Mutating a nanobody against a viral tail protein

A glutamate on one strand of the target is the site's most distinctive residue, with three residues of the starting nanobody's CDR3 loop gathered around it. The target is a tail protein from a viral metagenome, possibly just one domain of it. Every structure here is predicted, and every effect rests on a computed assessment of the interface rather than a measurement.

Target: MAEGSVTVTTAATLIVAANPGREELVIESDTAFLWGITSSLATTNGINLAANDMLIFSTDARSYKGPVYGIVGSSTAHVHYVEILRQ

Starting nanobody: QVQLQESGGGLVQAGGSLKLSCTASGLTRYLFTMGWFRQIARKKREFVASITRGGGSTNYLDSVKGRFIISRDDAKNTLYLQMNSLKPEDTAVYYCAAGRGIRAENFEKNAAYWGQGTQVTVSS

Predicted structure:
Amino acid sequence: MAEGSVTVTTAATLIVAANPGREELVIESDTAFLWGITSSLATTNGINLAANDMLIFSTDARSYKGPVYGIVGSSTAHVHYVEILRQ
Amino acid sequence: QVQLQESGGGLVQAGGSLKLSCTASGLTRYLFTMGWFRQIARKKREFVASITRGGGSTNYLDSVKGRFIISRDDAKNTLYLQMNSLKPEDTAVYYCAAGRGIRAENFEKNAAYWGQGTQVTVSS
């Protein structure tokens, strides 16, 4: 299990890197931000995650093992994640 | 397939102490947050306390801060609530809960699995 936090800014910010051993990823923040799966993330193409909502990439579906990026239109968001890995 | 089983409820006089336990079984690997809610008779169930795996973050209902201590033993998949300085107002059915959320502050919103409850009665 790996966990951490990242300060997401107005530039595309890597939250978590690709990891082929990932079984589950959960992402939360107390601040809304936009997320995407490539470094081309911009405020015009990101997917909204509302403050205090969960973004889950779970083993119950085919687990997404690629990177996740975040961006905000202004200021910052402190984004928290937990990554559960294959042993 | 997650099962939560509470124990440790009972009758206690005001000013006394009680420790609740909750054992999780089944697919517990993904339960990052656990916590307690209580149901006071004829009222909505209310959040009491939450804790993250490893004990890194906790959150408490304001009225229990300083009196109740939440803890967990991740090796035993067991959650605890030490309740001190009990008051008649603490009389309720206490429910163990768990969820996949990663912040203790969001547990009230994100709790997903529930135990059957254990009665705590505080007499004056």
């Amino acid at each position: 299990m790996a966990e951490g936090s990242v300060t997401v800014t107005t530039a595309a910010t890597l939250i978590v890197a690709a990891n082929p051993g990932r079984e589950e990823l959960v992402i939360e923040s107390d601040t809304a931000f936009l997320w995407g799966i490539t470094s081309s993330l911009a405020t015009t193409n990101g997917i909204n995650l509302a403050a205090n909502d969960m973004l889950i990439f779970s083993t119950d579906a085919r687990s997404y093992k690629g990177p996740v990026y975040g961006i905000v239109g202004s200021s910052t968001a402190h984004v928290h994640y937990v990554e559960i890995l294959r042993q | 397939q997650v099962q939560l089983q509470e124990s440790g409820g009972g009758l206690v006089q005001a000013g006394g102490s009680l420790k609740l336990s909750c054992t999780a079984s089944g697919l517990t690997r993904y339960l990052f947050t656990m916590g307690w809610f209580r149901q006071i008779a004829r009222k909505k169930r209310e959040f009491v306390a939450s804790i993250t795996r490893g004990g890194g973050s906790t959150n408490y209902l304001d009225s229990v801060k300083g009196r109740f201590i939440i803890s967990r033993d991740d090796a035993k998949n067991t959650l605890y609530l030490q309740m001190n300085s009990l008051k008649p107002e603490d009389t309720a059915v206490y429910y163990c809960a768990a969820g996949r959320g990663i912040r203790a502050e969001n547990f009230e919103k994100n709790a997903a699995y529930w135990g059957q409850g254990t009665q705590v009665t505080v007499s004056s």

Numbering runs sequentially along each chain, with no antibody scheme, and all mutations are in the binder. That glutamate is target Glu28, met by binder Ile102, Arg103 and Asn106. Target Glu23, Glu24 and Asp53 add to the site's acidity.

1. The first trial combines Y30Q in CDR1 with G101I in CDR3. Tyr30 hydrogen-bonds to target Glu23 and rests against Glu24 and Ile84, while Gly101 grazes target Glu28 and Met54. The pair is predicted to weaken binding. No reliable pose emerges, so lost aromatic packing and crowding at the glycine both remain possible causes.

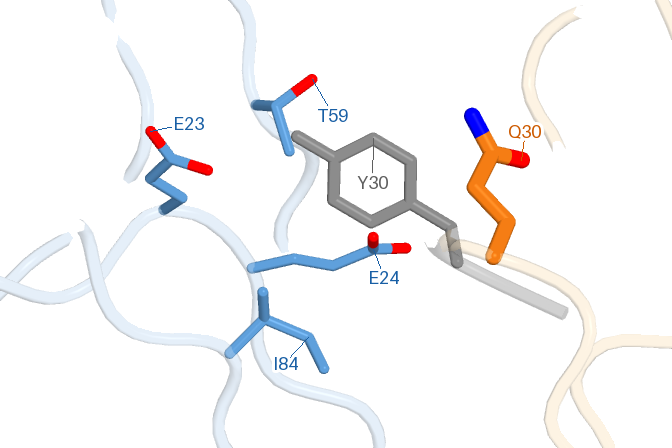
Y30Q, with the old side chain gray, the new one orange, and target Glu23, Glu24, Thr59 and Ile84 blue. Only one of the repeated predictions is pictured each time, with dashes for its possible hydrogen bonds; a bond that most other predictions lack is treated as absent in the text.

2. G101S and I102R change that glycine and its neighbor. Ile102 nestles against target Val26, Ile27, Glu28, His80, Tyr81 and Val82, and its backbone hydrogen-bonds to Glu28. The consequence is that predicted binding worsens sharply, with no dependable placement. A charge probably suits this partly hydrophobic patch poorly, though the serine may contribute.

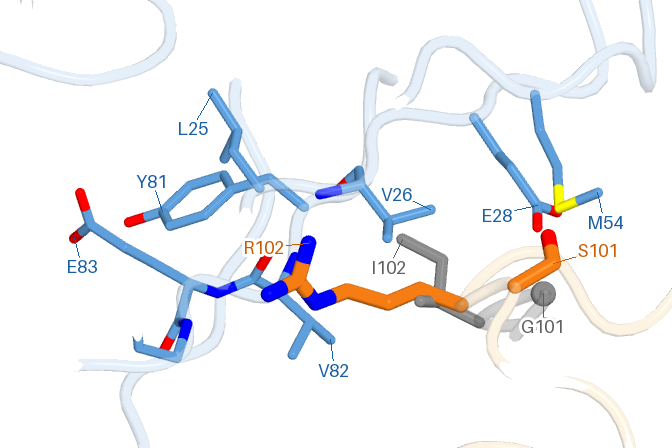
G101S and I102R near target Val26, Glu28, Met54, Tyr81 and Val82.

3. K109L replaces the CDR3 lysine that forms a salt bridge with target Asp53. The takeaway is that modelled binding deteriorates. The new contacts are uncertain, but leucine cannot pair with a carboxylate, which likely explains the loss.

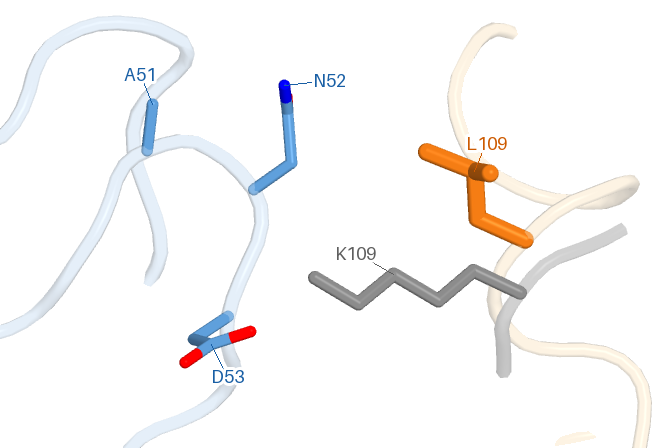
K109L beside target Ala51, Asn52 and Asp53.

4. R29V changes a CDR1 arginine that makes a salt bridge with target Glu23 and a hydrogen bond to the Leu85 backbone. In predicted binding, it is a long step backward from the incumbent, the best design so far. The pose is unresolved, but a short, nonpolar valine presumably replaces neither interaction.

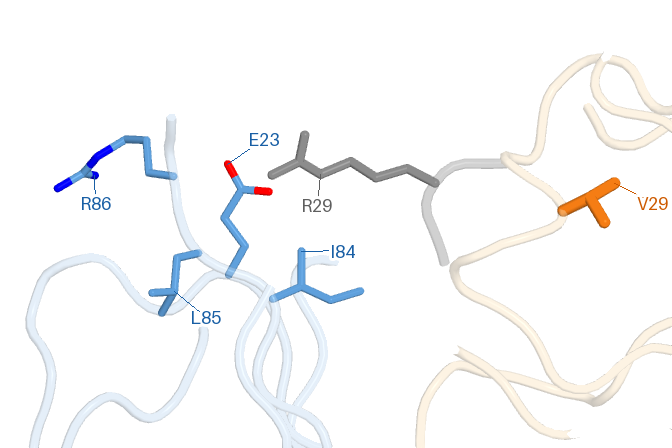
R29V with target Glu23, Ile84, Leu85 and Arg86.

5. F32W enlarges a CDR1 ring lying against target Met1 and Val82. Afterward, the binder is expected to hold on more tightly, and this variant becomes the incumbent. Trp32 keeps both contacts and reaches target Glu3, while binder Arg103 gains a salt bridge to Glu28. The broader ring probably covers this surface more fully.

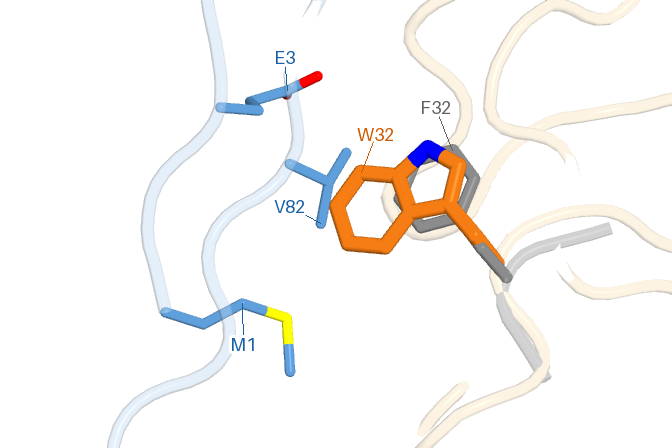
F32W beside target Met1, Glu3 and Val82.

6. R100F swaps a CDR3 arginine that, in the incumbent, pairs with target Glu24, leans on Ile56 and hydrogen-bonds to Ser58. In silico, it should lower affinity considerably. There is no trustworthy pose, but a nonpolar ring seems a poor substitute for a positive charge facing glutamate.

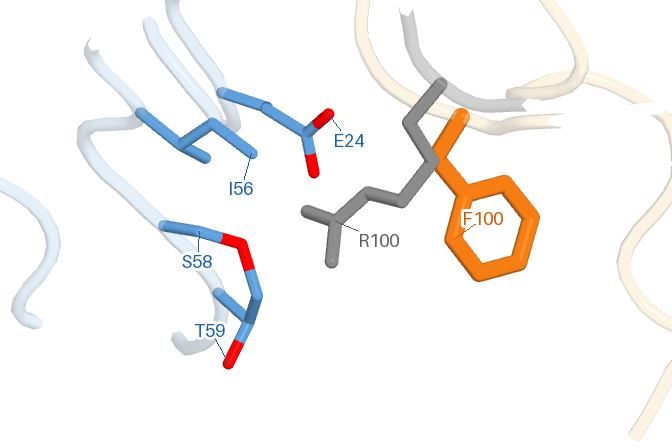
R100F with target Glu24, Ile56, Ser58 and Thr59.

7. R100K changes the same arginine, alongside N110H at a CDR3 asparagine touching target Met54. Together they are predicted to strengthen binding, and both are carried forward. Lys100 keeps the Glu24 bridge and Ile56 contact but drops the Ser58 bond. His110 meets target Asp53 and Met54 and hydrogen-bonds to the Asn52 backbone. Elsewhere, binder Arg29 and Asn106 gain hydrogen bonds to target Gln87 and Asn52 respectively, while binder Arg103 loses its bridge to target Glu28 and its contacts with Asp30 and Asn52. Retained charge plus wider packing may explain the gain, but this trial cannot divide the credit.

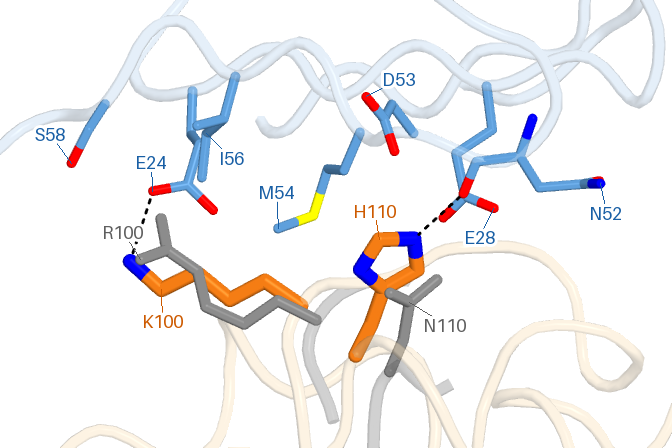
R100K and N110H among target Glu24, Asn52, Asp53, Met54 and Ile56.

8. K100N and K109D replace the lysines paired with target Glu24 and Asp53, which also touch Ile56 and Asn52 respectively. For this combination, computed binding worsens greatly, leaving no credible pose. Removing two salt bridges and setting an acid opposite Asp53 is the likely cause.

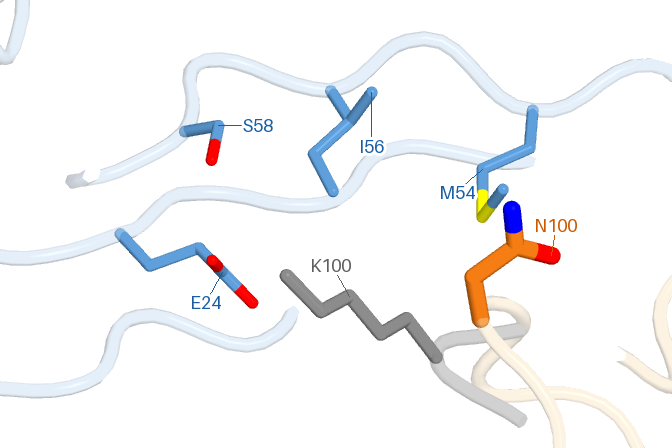
K100N near target Glu24, Met54, Ile56 and Ser58.

9. W32G and K109R alter the ring covering target Met1, Glu3 and Val82 and the lysine beside target Asn52 and Asp53. The upshot is that predicted binding deteriorates badly, and the geometry is uncertain. Since arginine keeps the charge, the missing ring is the likelier culprit, although neither mutation is tested alone.

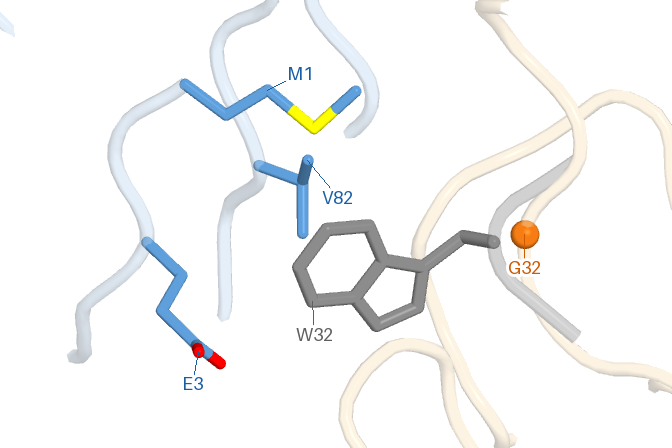
W32G with target Met1, Glu3 and Val82.

10. N106S shortens a CDR3 residue that hydrogen-bonds to target Glu28 and Asn52. In modelled binding, it improves on the incumbent and is kept. Ser106 bonds only to Glu28, while binder Arg103 recovers its salt bridge to target Glu28, its packing against Asp30 and its bond to Asn52. The smaller side chain may give that arginine room to settle.

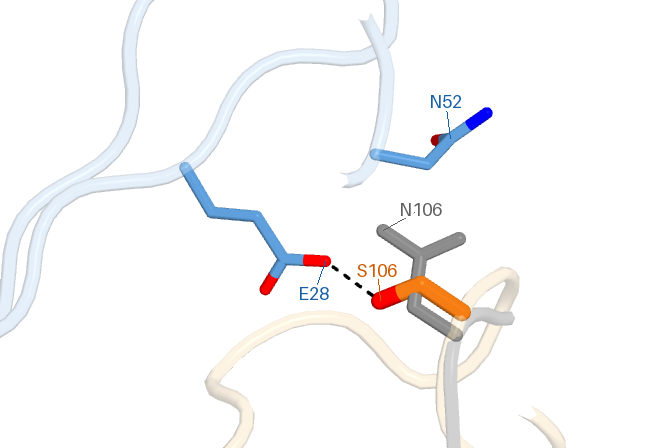
N106S beside target Glu28 and Asn52.

11. I102W puts a large ring where isoleucine spans the target strands bearing Val26 and Val82. With it, the binder is predicted to hold on far more loosely than the incumbent. No convincing pose results, and the indole may simply be too bulky.

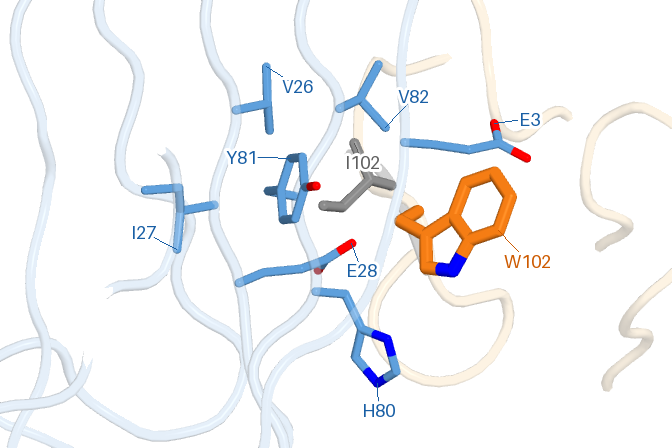
I102W among target Val26, Ile27, Glu28, His80, Tyr81 and Val82.

12. K100Y and I102Y replace the lysine, now contacting target Glu24 and Met54, and the same isoleucine. By computation, they should cut affinity steeply. The contacts cannot be assigned, but lost charge and excess bulk would both fit the earlier aromatic substitutions at these positions.

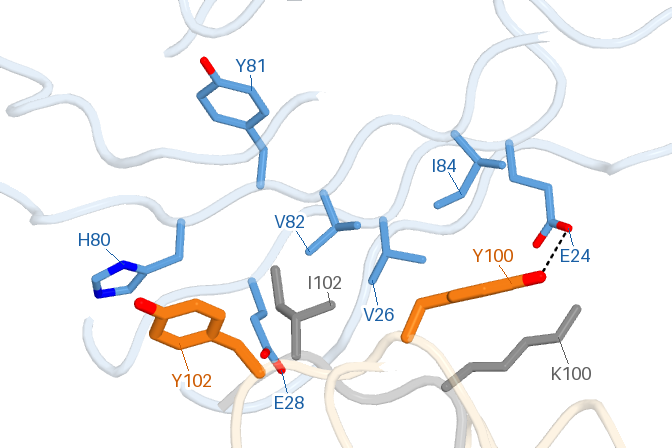
K100Y and I102Y near target Glu24, Val26, Glu28, His80 and Val82.

13. Y30G removes the side chain that bonds to target Glu23 and now lies against Glu24, Thr59 and Ile84. The mutation weakens predicted binding. Gly30 only brushes Ile84, and binder Arg103 loses its Glu28 bridge. The tyrosine's ring and hydroxyl both plausibly contribute.

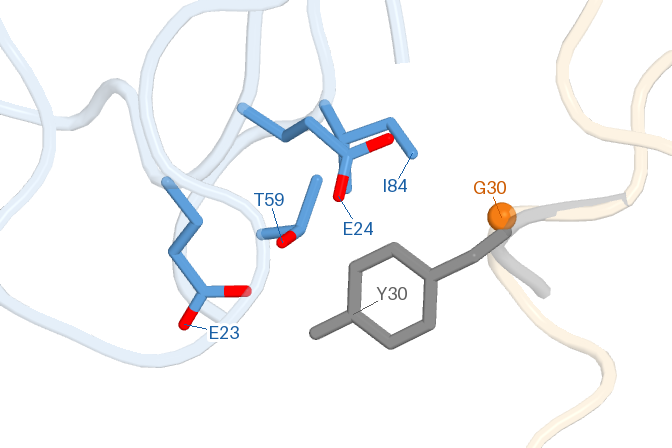
Y30G with target Glu23, Glu24, Thr59 and Ile84.

14. I102M offers an unbranched hydrophobic chain in place of the isoleucine on the target's Val26 and Val82 patch. Here modelled binding worsens severely, with no reliable structure to inspect. This suggests that hydrophobicity is not enough and that isoleucine's compact, branched shape matters.

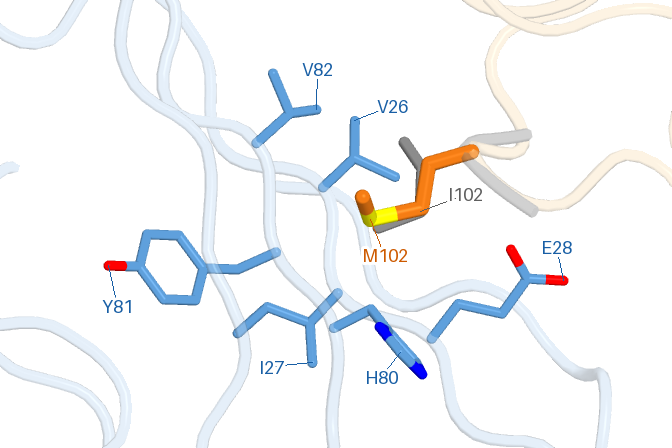
I102M among target Val26, Ile27, Glu28, His80, Tyr81 and Val82.

15. R103Y and H110Y come together. Arg103 engages target Glu28, Asp30, Asn52 and His80, while His110 lies along target Asn52, Asp53 and Met54. In short, expected binding deteriorates greatly. Without a dependable pose, losing the arginine's charge and overfilling the histidine's space are equally tentative explanations.

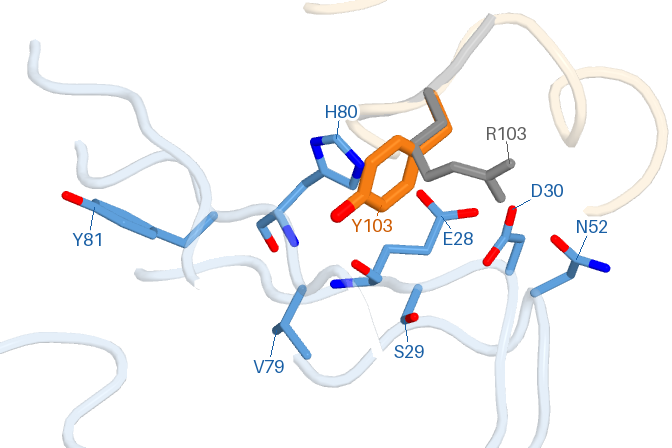
R103Y near target Glu28, Asp30, Asn52 and His80.

16. H110N restores the original asparagine where histidine bonds to the target's Asn52 backbone and touches Asp53 and Met54. For predicted binding, this is a large step back from the incumbent. Asn110 keeps the bond and the Met54 contact but misses Asp53. Binder Ile102 and Arg103 lose packing against target Ile27 and Glu28 respectively, though Arg103 gains a bond to the target's Ser29 backbone. This isolates histidine's value in the current background, perhaps because its ring helps seat the whole loop.

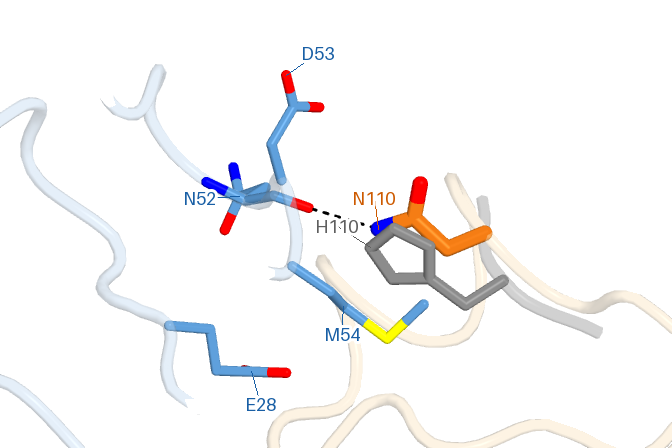
H110N beside target Glu28, Asn52, Asp53 and Met54.

The best design is the one from trial 10, carrying F32W, R100K, N106S and N110H. Its interface is confidently modelled, and it is predicted to bind far better than the start.

Final nanobody: QVQLQESGGGLVQAGGSLKLSCTASGLTRYLWTMGWFRQIARKKREFVASITRGGGSTNYLDSVKGRFIISRDDAKNTLYLQMNSLKPEDTAVYYCAAGKGIRAESFEKHAAYWGQGTQVTVSS

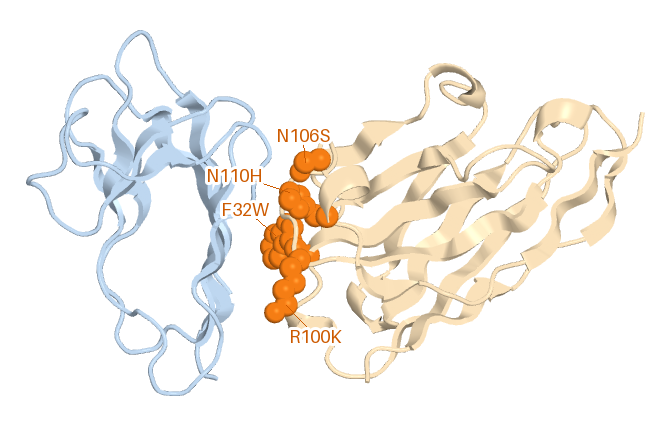
The final complex, with the target pale blue, the binder pale orange and the side chains that differ from the start as orange spheres.

The predictions favor a binder that keeps Ile102 on the target's Val26 and Val82 patch and answers the surrounding acids with positive charge: binder Arg29 for target Glu23, Lys100 or Arg100 for Glu24, Lys109 for Asp53 and probably Arg103 for Glu28. They also favor aromatic cover from binder Tyr30 and Trp32, a small polar serine at 106, and histidine at 110 along target Asn52 to Met54. They argue against neutralizing or reversing those charges, stripping the CDR1 rings, or replacing Ile102 with something charged, aromatic or more flexible.